Reshaping a minibinder against a DNA-binding protein

A tyrosine on a loop of the target, a DNA-binding protein, was the landmark of this site, which otherwise consisted of strands and helices. The binder was a helical miniprotein of 67 residues. Nothing here was measured: all structures and binding outcomes were computational predictions.

The target sequence, possibly one domain of the protein: MAEYGEWNRKGASLSDVTAKKEYGVDREFIIKGINAGKLEFREGSIYGNPYIKVLRRQLEEYIAEELGKEYLNKAKNRTELRKIKKEIAEVECRLASLKLEKTALERLLEK

The starting binder: SSPDEILEDIYQDVYEMLVPEGKLSKKDVATLRKYYLILQTEEVKDKPLGQNLFNMVRRALEDYENQ

The two are predicted to dock like this:
């Protein structure tokens, strides 16, 4: 069951859309877990587009039960790799920007 | 990437930004403005998902600017 304040903690909940991206599970899988009493949930809508939110902790426990710990670990590793790749790309973009600024200032100081 | 892959990627990103319903960061807003332009291109603008995403992104940016 949810801990006090868990729904409001950063990163503690996720939508069904995020669950598909991070764990490869679809909405039907989540609904099955809700109907089995394994997942607490909140419903919502954003600009007329419905979503289901669940707690990450409960979802991971349910995935491990239904699909296996190996499946869960692989999905978590794939997601972490995606996040690391995104961070690397952002750092490379910032580095390129700083090099341009450096070159521009070096040219100004040569005058 | 195909038009459908582009729209699916944008769909996931937009939902992740908007579903928390908290304040959008400046980085989030910059990303939404980029998607606003992409969603007007001939590759995607006439697809139903593209039109839905365009409406979502437009409304989110309008709400941000009216805060």
């Amino acid at each position: 069951m949810a801990e006090y304040g868990e729904w409001n903690r950063k990163g503690a909940s996720l939508s069904d859309v995020t669950a598909k991206k991070e764990y490869g599970v679809d909405r039907e899988f989540i609904i099955k877990g809700i109907n089995a009493g394994k997942l607490e949930f909140r419903e919502g809508s954003i600009y007329g587009n419905p979503y289901i939110k669940v707690l990450r902790r409960q979802l991971e426990e349910y995935i491990a039960e239904e699909l296996g710990k190996e499946y869960l670990n692989k999905a978590k590793n794939r997601t972490e790799l995606r996040k690391i790749k995104k961070e690397i790309a952002e750092v490379e973009c910032r580095l390129a920007s700083l090099k341009l600024e450096k070159t521009a200032l070096e040219r100004l100081l040569e005058k | 990437s195909s038009p459908d892959e582009i729209l699916e990627d944008i769909y996931q990103d937009v939902y992740e930004m908007l579903v928390p319903e908290g304040k959008l960061s400046k980085k989030d807003v910059a990303t939404l403005r980029k998607y606003y332009l992409i969603l007007q291109t001939e590759e995607v603008k006439d697809k139903p998902l593209g039109q839905n995403l365009f409406n979502m992104v437009r409304r989110a940016l309008e709400d941000y600017e009216n805060q």

At the start, binder Leu18 from helix 1 and Arg59, Ala60 and Asp63 from helix 3 gathered around that tyrosine, target Tyr47. Helix 1 also lay against target Val17 and Lys21 and reached the strand residues Ile46, Asn49, Tyr51 and Lys53. Each round modified the best design so far, and only improvements were carried forward.

The first round changed binder Met56 to His and Arg59 to Ile, and the variant was predicted to engage the target less strongly than the starting design. These helix 3 residues had rested against target Asn49 and Tyr47, respectively. The variant could not be placed reliably on the target, so its contacts were unknown, and neither substitution could be blamed alone.

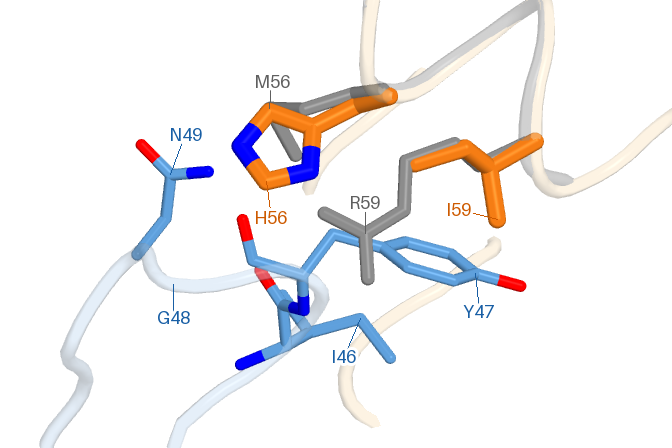
Binder Met56 to His and Arg59 to Ile, overlaid on the earlier pose, with old side chains in gray, new ones in orange, and target Ile46, Tyr47, Gly48 and Asn49 in blue. These views use one predicted model apiece and draw its polar contacts as dashes; a bond that most other predictions lack is treated as absent in the text.

For binder Arg59 to Leu, the computed change in binding was essentially none. Leucine lay against target Tyr47 as arginine had, suggesting that the ring needed a hydrocarbon neighbour here more than a positive charge. The starting design stayed.

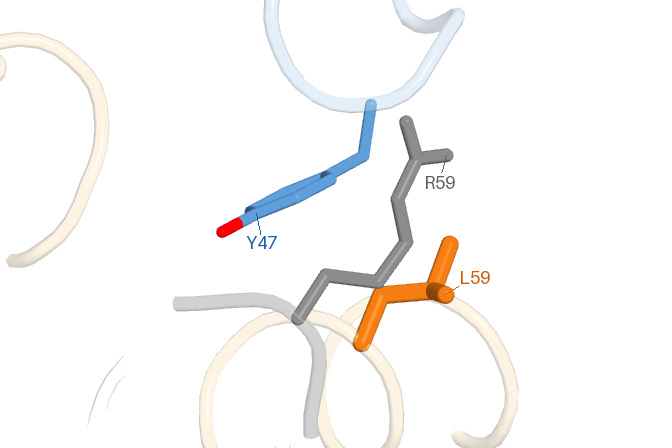
Binder Arg59 to Leu beside target Tyr47.

Were binder Lys27 to Ser and Lys34 to Met adopted, the prediction went, the target would be held about equally tightly. In helix 2, Lys27 had formed a salt bridge with target Glu90, while Lys34 had no regular partner. The variant's placement was uncertain, making this only weak evidence that the bridge was dispensable. Neither substitution was kept.

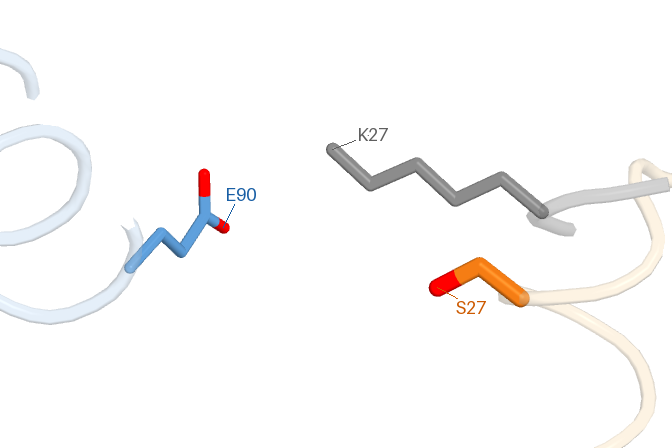
Binder Lys27 to Ser near target Glu90.

Once binder Leu18 to Arg and Val19 to Ala were made, the modelled interaction was undermined. Leu18 had nestled against target Ile46 and Tyr47, and its helix 1 neighbour Val19 against target Tyr51 and Lys53. No trustworthy arrangement emerged for the variant. Adding a charge to a largely nonpolar contact and shortening the adjacent side chain could each have been costly, but the round did not separate them.

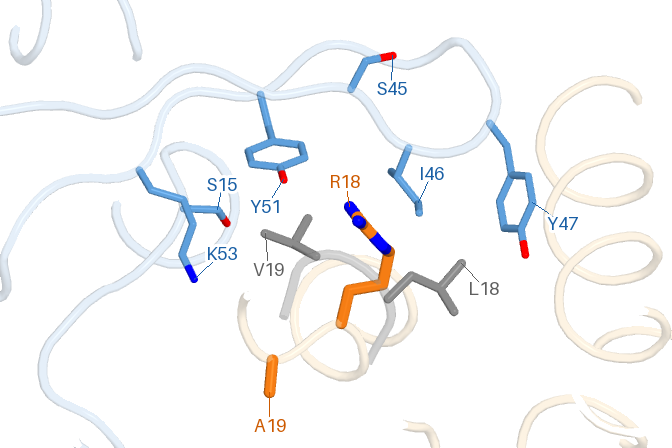
Binder Leu18 to Arg and Val19 to Ala, overlaid on the earlier pose, with target Ile46, Tyr47, Tyr51 and Lys53.

The binder with Ala60 to Tyr was expected to bind less avidly than the best design so far. Alanine's methyl group on helix 3 had sat directly against target Tyr47. A bulky ring probably found no room there, although the variant's position was too uncertain to show a clash. A small residue at an interface does not always mark a hole to fill.

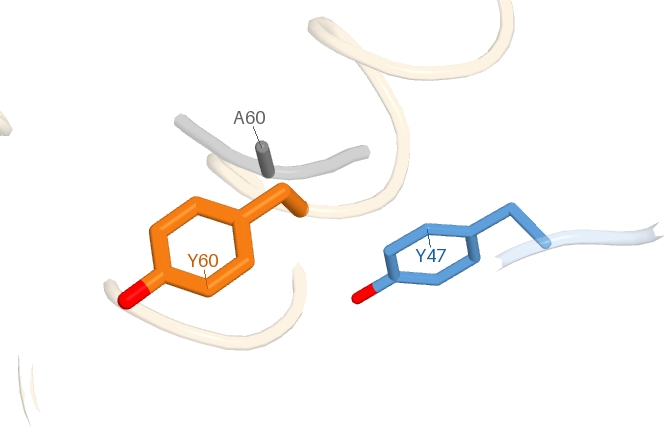
Binder Ala60 to Tyr beside target Tyr47.

With binder Pro20 to Asp, the predicted hold on the target tightened greatly. Proline, in helix 1, had only grazed target Lys53. Aspartate settled against target Leu14 and Thr18 and formed hydrogen bonds with the side chains of Ser15 and Thr18 and the backbone of Ser15. A short carboxylate is well suited to accepting bonds from clustered hydroxyls and a backbone amide, which probably explained much of the gain.

The effects spread further. Binder Val19 gained contact with target Ile46 and a backbone hydrogen bond to target Lys53, and binder Met56 reached target Tyr47, while binder Tyr15 left target Asn49. This variant became the best design so far.

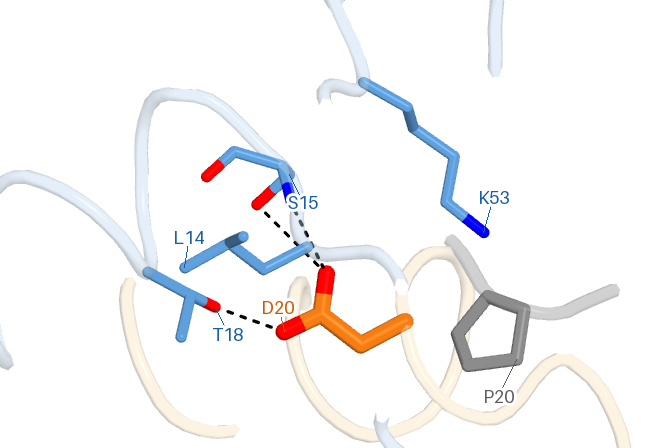
Binder Pro20 to Asp among target Leu14, Ser15, Thr18 and Lys53.

The Gln12 to Lys variant of this new binder engaged the target less strongly in the prediction. Both side chains reached from helix 1 to lie against target Lys21, so the contact itself survived. The likely difficulty was electrostatic, since a positive charge had replaced a neutral amide next to a lysine. Glutamine stayed.

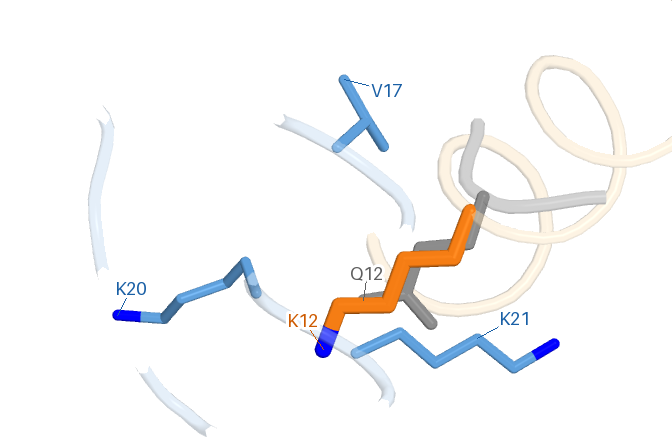
Binder Gln12 to Lys with target Val17, Lys20 and Lys21.

For binder Asp13 to Leu together with Asn52 to Met, the calculation showed no real change in binding. Asp13 gave up its salt bridge to target Lys21, and leucine merely brushed target Lys21 and Lys86. Methionine at binder position 52 replaced a hydrogen bond to target Asn49 with packing, and binder Met56 picked up target Ile46. Gains may have offset losses, or all may have been minor. The pair was not retained.

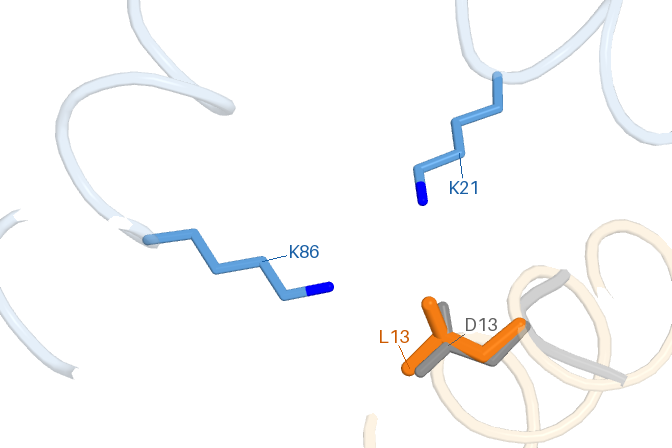
Binder Asp13 to Leu near target Lys21 and Lys86.

If binder Lys26 to Glu were adopted, the target was expected to be held just about as tightly. Neither residue at this helix 2 position made a lasting contact with the target, which fitted the indifference to a full reversal of charge. Lysine remained.

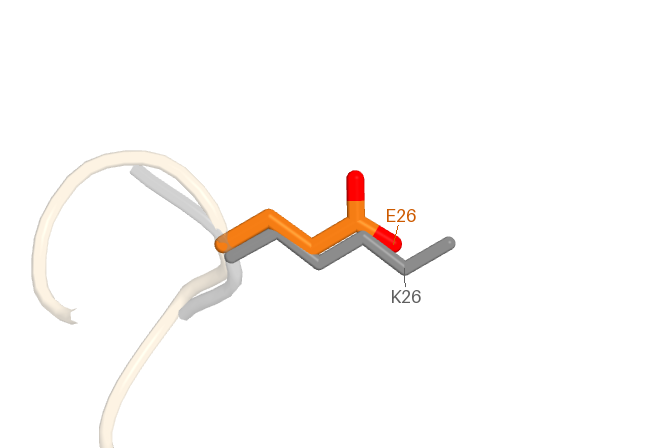
Binder Lys26 to Glu, with no target residue near enough to draw.

Once binder Val44 to Leu was made, the predicted interaction was preserved at about its previous level. This loop position had no consistent target partner before or after, so the extra carbon apparently had little to offer. The substitution was not taken up in this round.

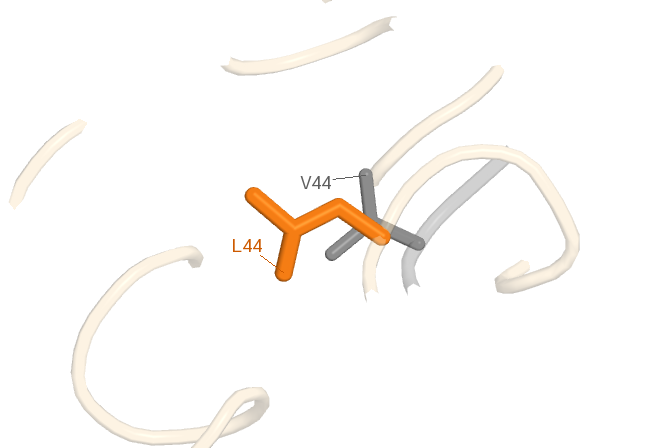
Binder Val44 to Leu, with no target residue within drawing range.

The binder with both Tyr11 to Lys and Val44 to Leu was predicted to bind more avidly than the best design so far. Leu44 still made no stable target contact and had been neutral alone, which pointed to position 11 in helix 1, though a joint effect could not be excluded. Lysine lay against target Val17 as tyrosine had, presumably using its hydrocarbon stem, and binder Met56 gained contact with target Ile46. That same gain had appeared in a neutral round, so the contacts did not fully explain the improvement. Both substitutions were carried forward alongside Asp20.

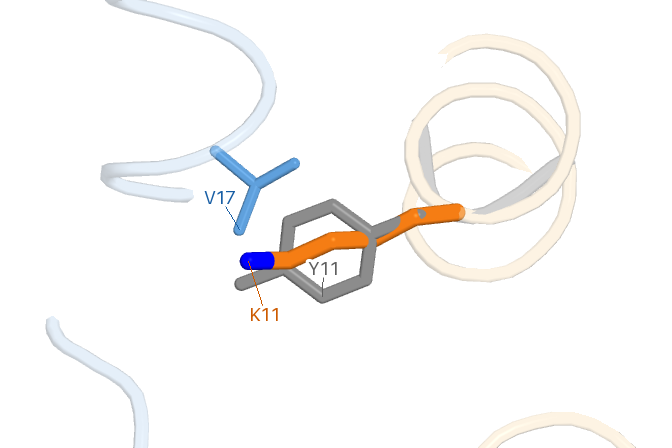
Binder Tyr11 to Lys beside target Val17.

With binder Asp20 to Tyr, the computed hold loosened sharply. Tyrosine only skimmed target Lys10, and the hydrogen bonds to target Ser15 and Thr18 vanished along with the packing around them. Binder Tyr15 and Val19 also lost target Ile46, and the Val19 backbone lost its bond to target Lys53. A large ring evidently could not stand in for a compact hydrogen-bond acceptor, and aspartate stayed.

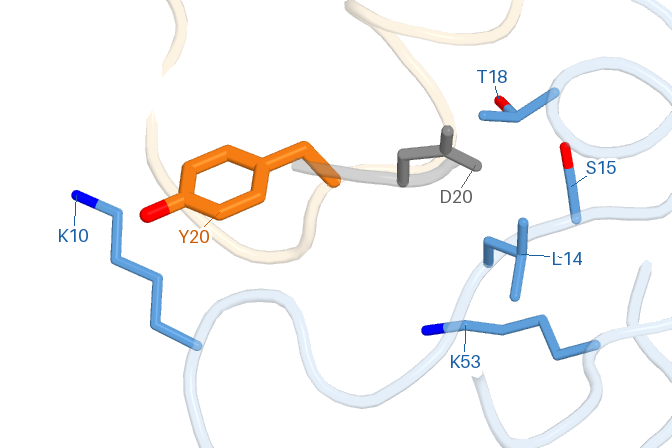
Binder Asp20 to Tyr with target Lys10, Leu14, Ser15, Thr18 and Lys53.

The Lys11 to Arg variant of the binder was modelled as engaging the target about as strongly as the best design so far. Arginine kept the contact with target Val17. Both residues offer a flexible stem with a positive tip, which may have made them interchangeable. Lysine was retained.

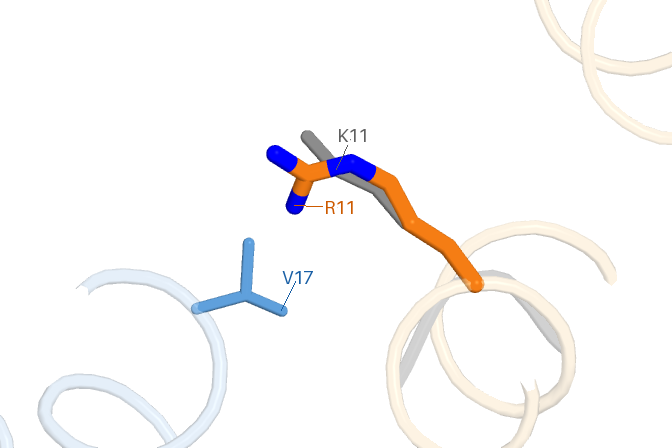
Binder Lys11 to Arg beside target Val17.

For binder Leu49 to Phe, the predicted change in binding was negligible. Leucine in helix 3 had lacked a regular partner, whereas phenylalanine reached target Asn49. Binder Glu8 also gained a salt bridge with target Lys20, and binder Gln12 met target Val17. The contacts did not reveal why these additions brought no benefit, and leucine stayed.

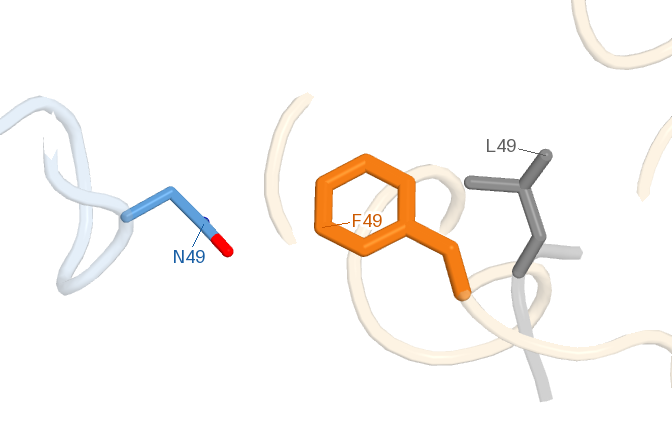
Binder Leu49 to Phe near target Asn49.

Were binder Met56 to Phe adopted, the target would by prediction be held more weakly. Phenylalanine kept methionine's contacts with target Ile46 and Tyr47 and added Asn49. Its neighbours paid, however: binder Tyr15 lost target Ile46, and binder Leu18 lost both Ile46 and Tyr47. The rigid ring on helix 3 seemed to crowd helix 1 off a patch that flexible methionine could share, so it is worth looking beyond the substituted residue.

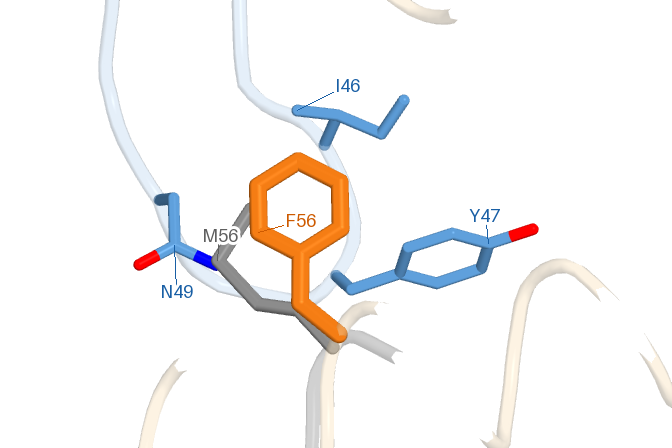
Binder Met56 to Phe with target Ile46, Tyr47 and Asn49.

Once binder Asn52 to Ile was made, the computed interaction remained much as in the best design so far. The hydrogen bond from helix 3 to target Asn49 gave way to a glancing touch. Together with the earlier methionine at this position, the result suggested that the bond contributed little on balance. Asparagine remained.

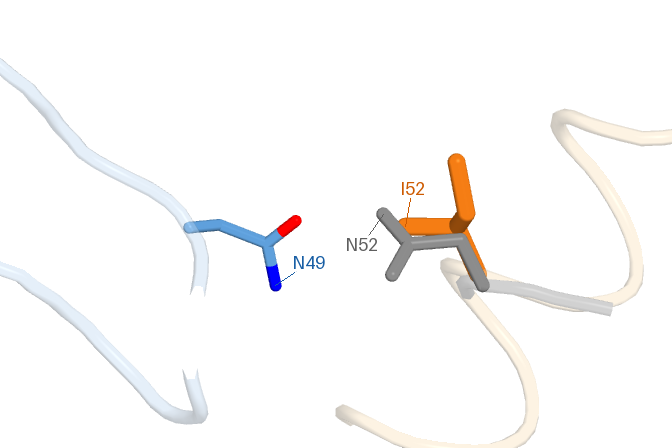
Binder Asn52 to Ile beside target Asn49.

The binder with Glu16 to Asn was expected to bind more avidly than the best design so far. Glutamate in helix 1 had formed a salt bridge with target Lys21, but it also sat close to the negative target Glu22. Asparagine made no persistent contact. Around it, binder Asp9 took up a bridge with target Lys21 as binder Asp13 lost its own, and binder Gln12 gained packing and a hydrogen bond with target Thr18. Removing the charge probably relieved repulsion while leaving the target lysine a partner. The substitution was kept.

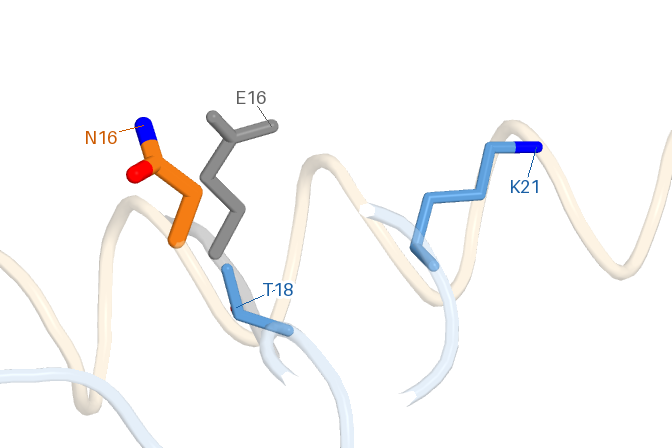
Binder Glu16 to Asn near target Thr18 and Lys21.

With binder Asp13 to Tyr and Met56 to Tyr, the predicted hold loosened greatly. Asp13 had by then been paired with target Lys86, and Met56 had lain against target Ile46 and Tyr47. The variant had no dependable placement. A ring at position 56 was a plausible culprit, given the phenylalanine result, but the substitution at position 13 could also have contributed.

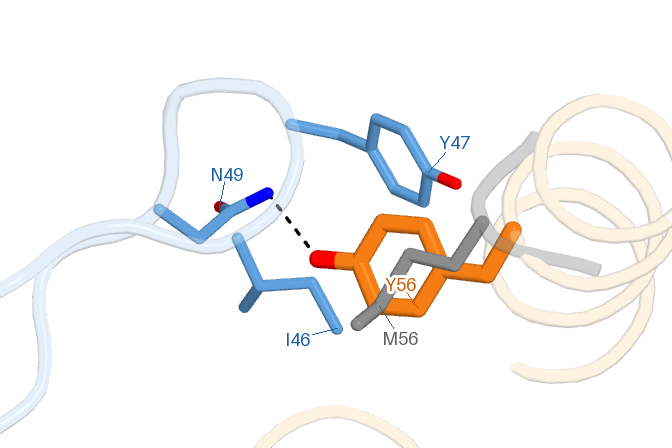
Binder Met56 to Tyr with target Ile46, Tyr47 and Asn49.

The best design overall carried Tyr11 to Lys, Glu16 to Asn, Pro20 to Asp and Val44 to Leu. It was predicted to bind far better than the start, and its interface was modelled with confidence.

The final binder: SSPDEILEDIKQDVYNMLVDEGKLSKKDVATLRKYYLILQTEELKDKPLGQNLFNMVRRALEDYENQ

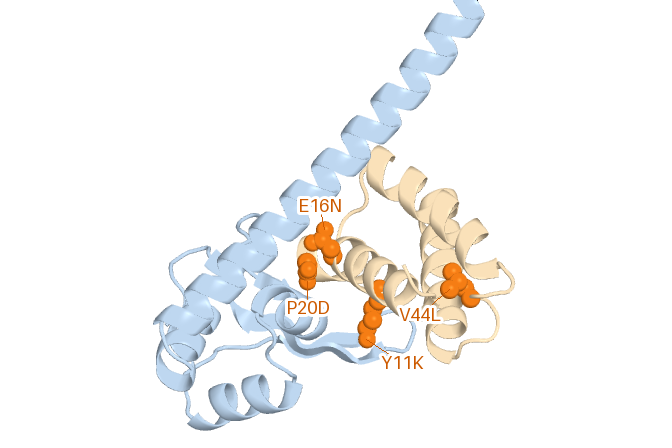
The whole final complex, with the target in pale blue, the binder in pale orange, and the side chains that differ from the start as orange spheres.

Above all, the predictions favored aspartate at binder position 20, where a compact acceptor could bond to target Ser15 and Thr18. They also favored keeping the nonpolar group of binder Tyr15, Leu18, Val19 and Met56 around target Ile46 and Tyr47, with flexible methionine at 56 and small alanine at 60. Leu18 and Val19 were tested only together, while Tyr15 and Asp63, the latter hydrogen-bonded to target Tyr47, were never varied.

Along the target helix bearing Val17 and Lys21, the predictions favored lysine or arginine at binder position 11 and neutral amides at 12 and 16. Binder positions 26, 44, 49, 52 and 59 tolerated the single substitutions tried. The things to avoid were aromatic rings at binder positions 20, 56 and 60, a positive charge at 12 beside target Lys21, and a negative charge at 16 near target Glu22, even though it formed a salt bridge.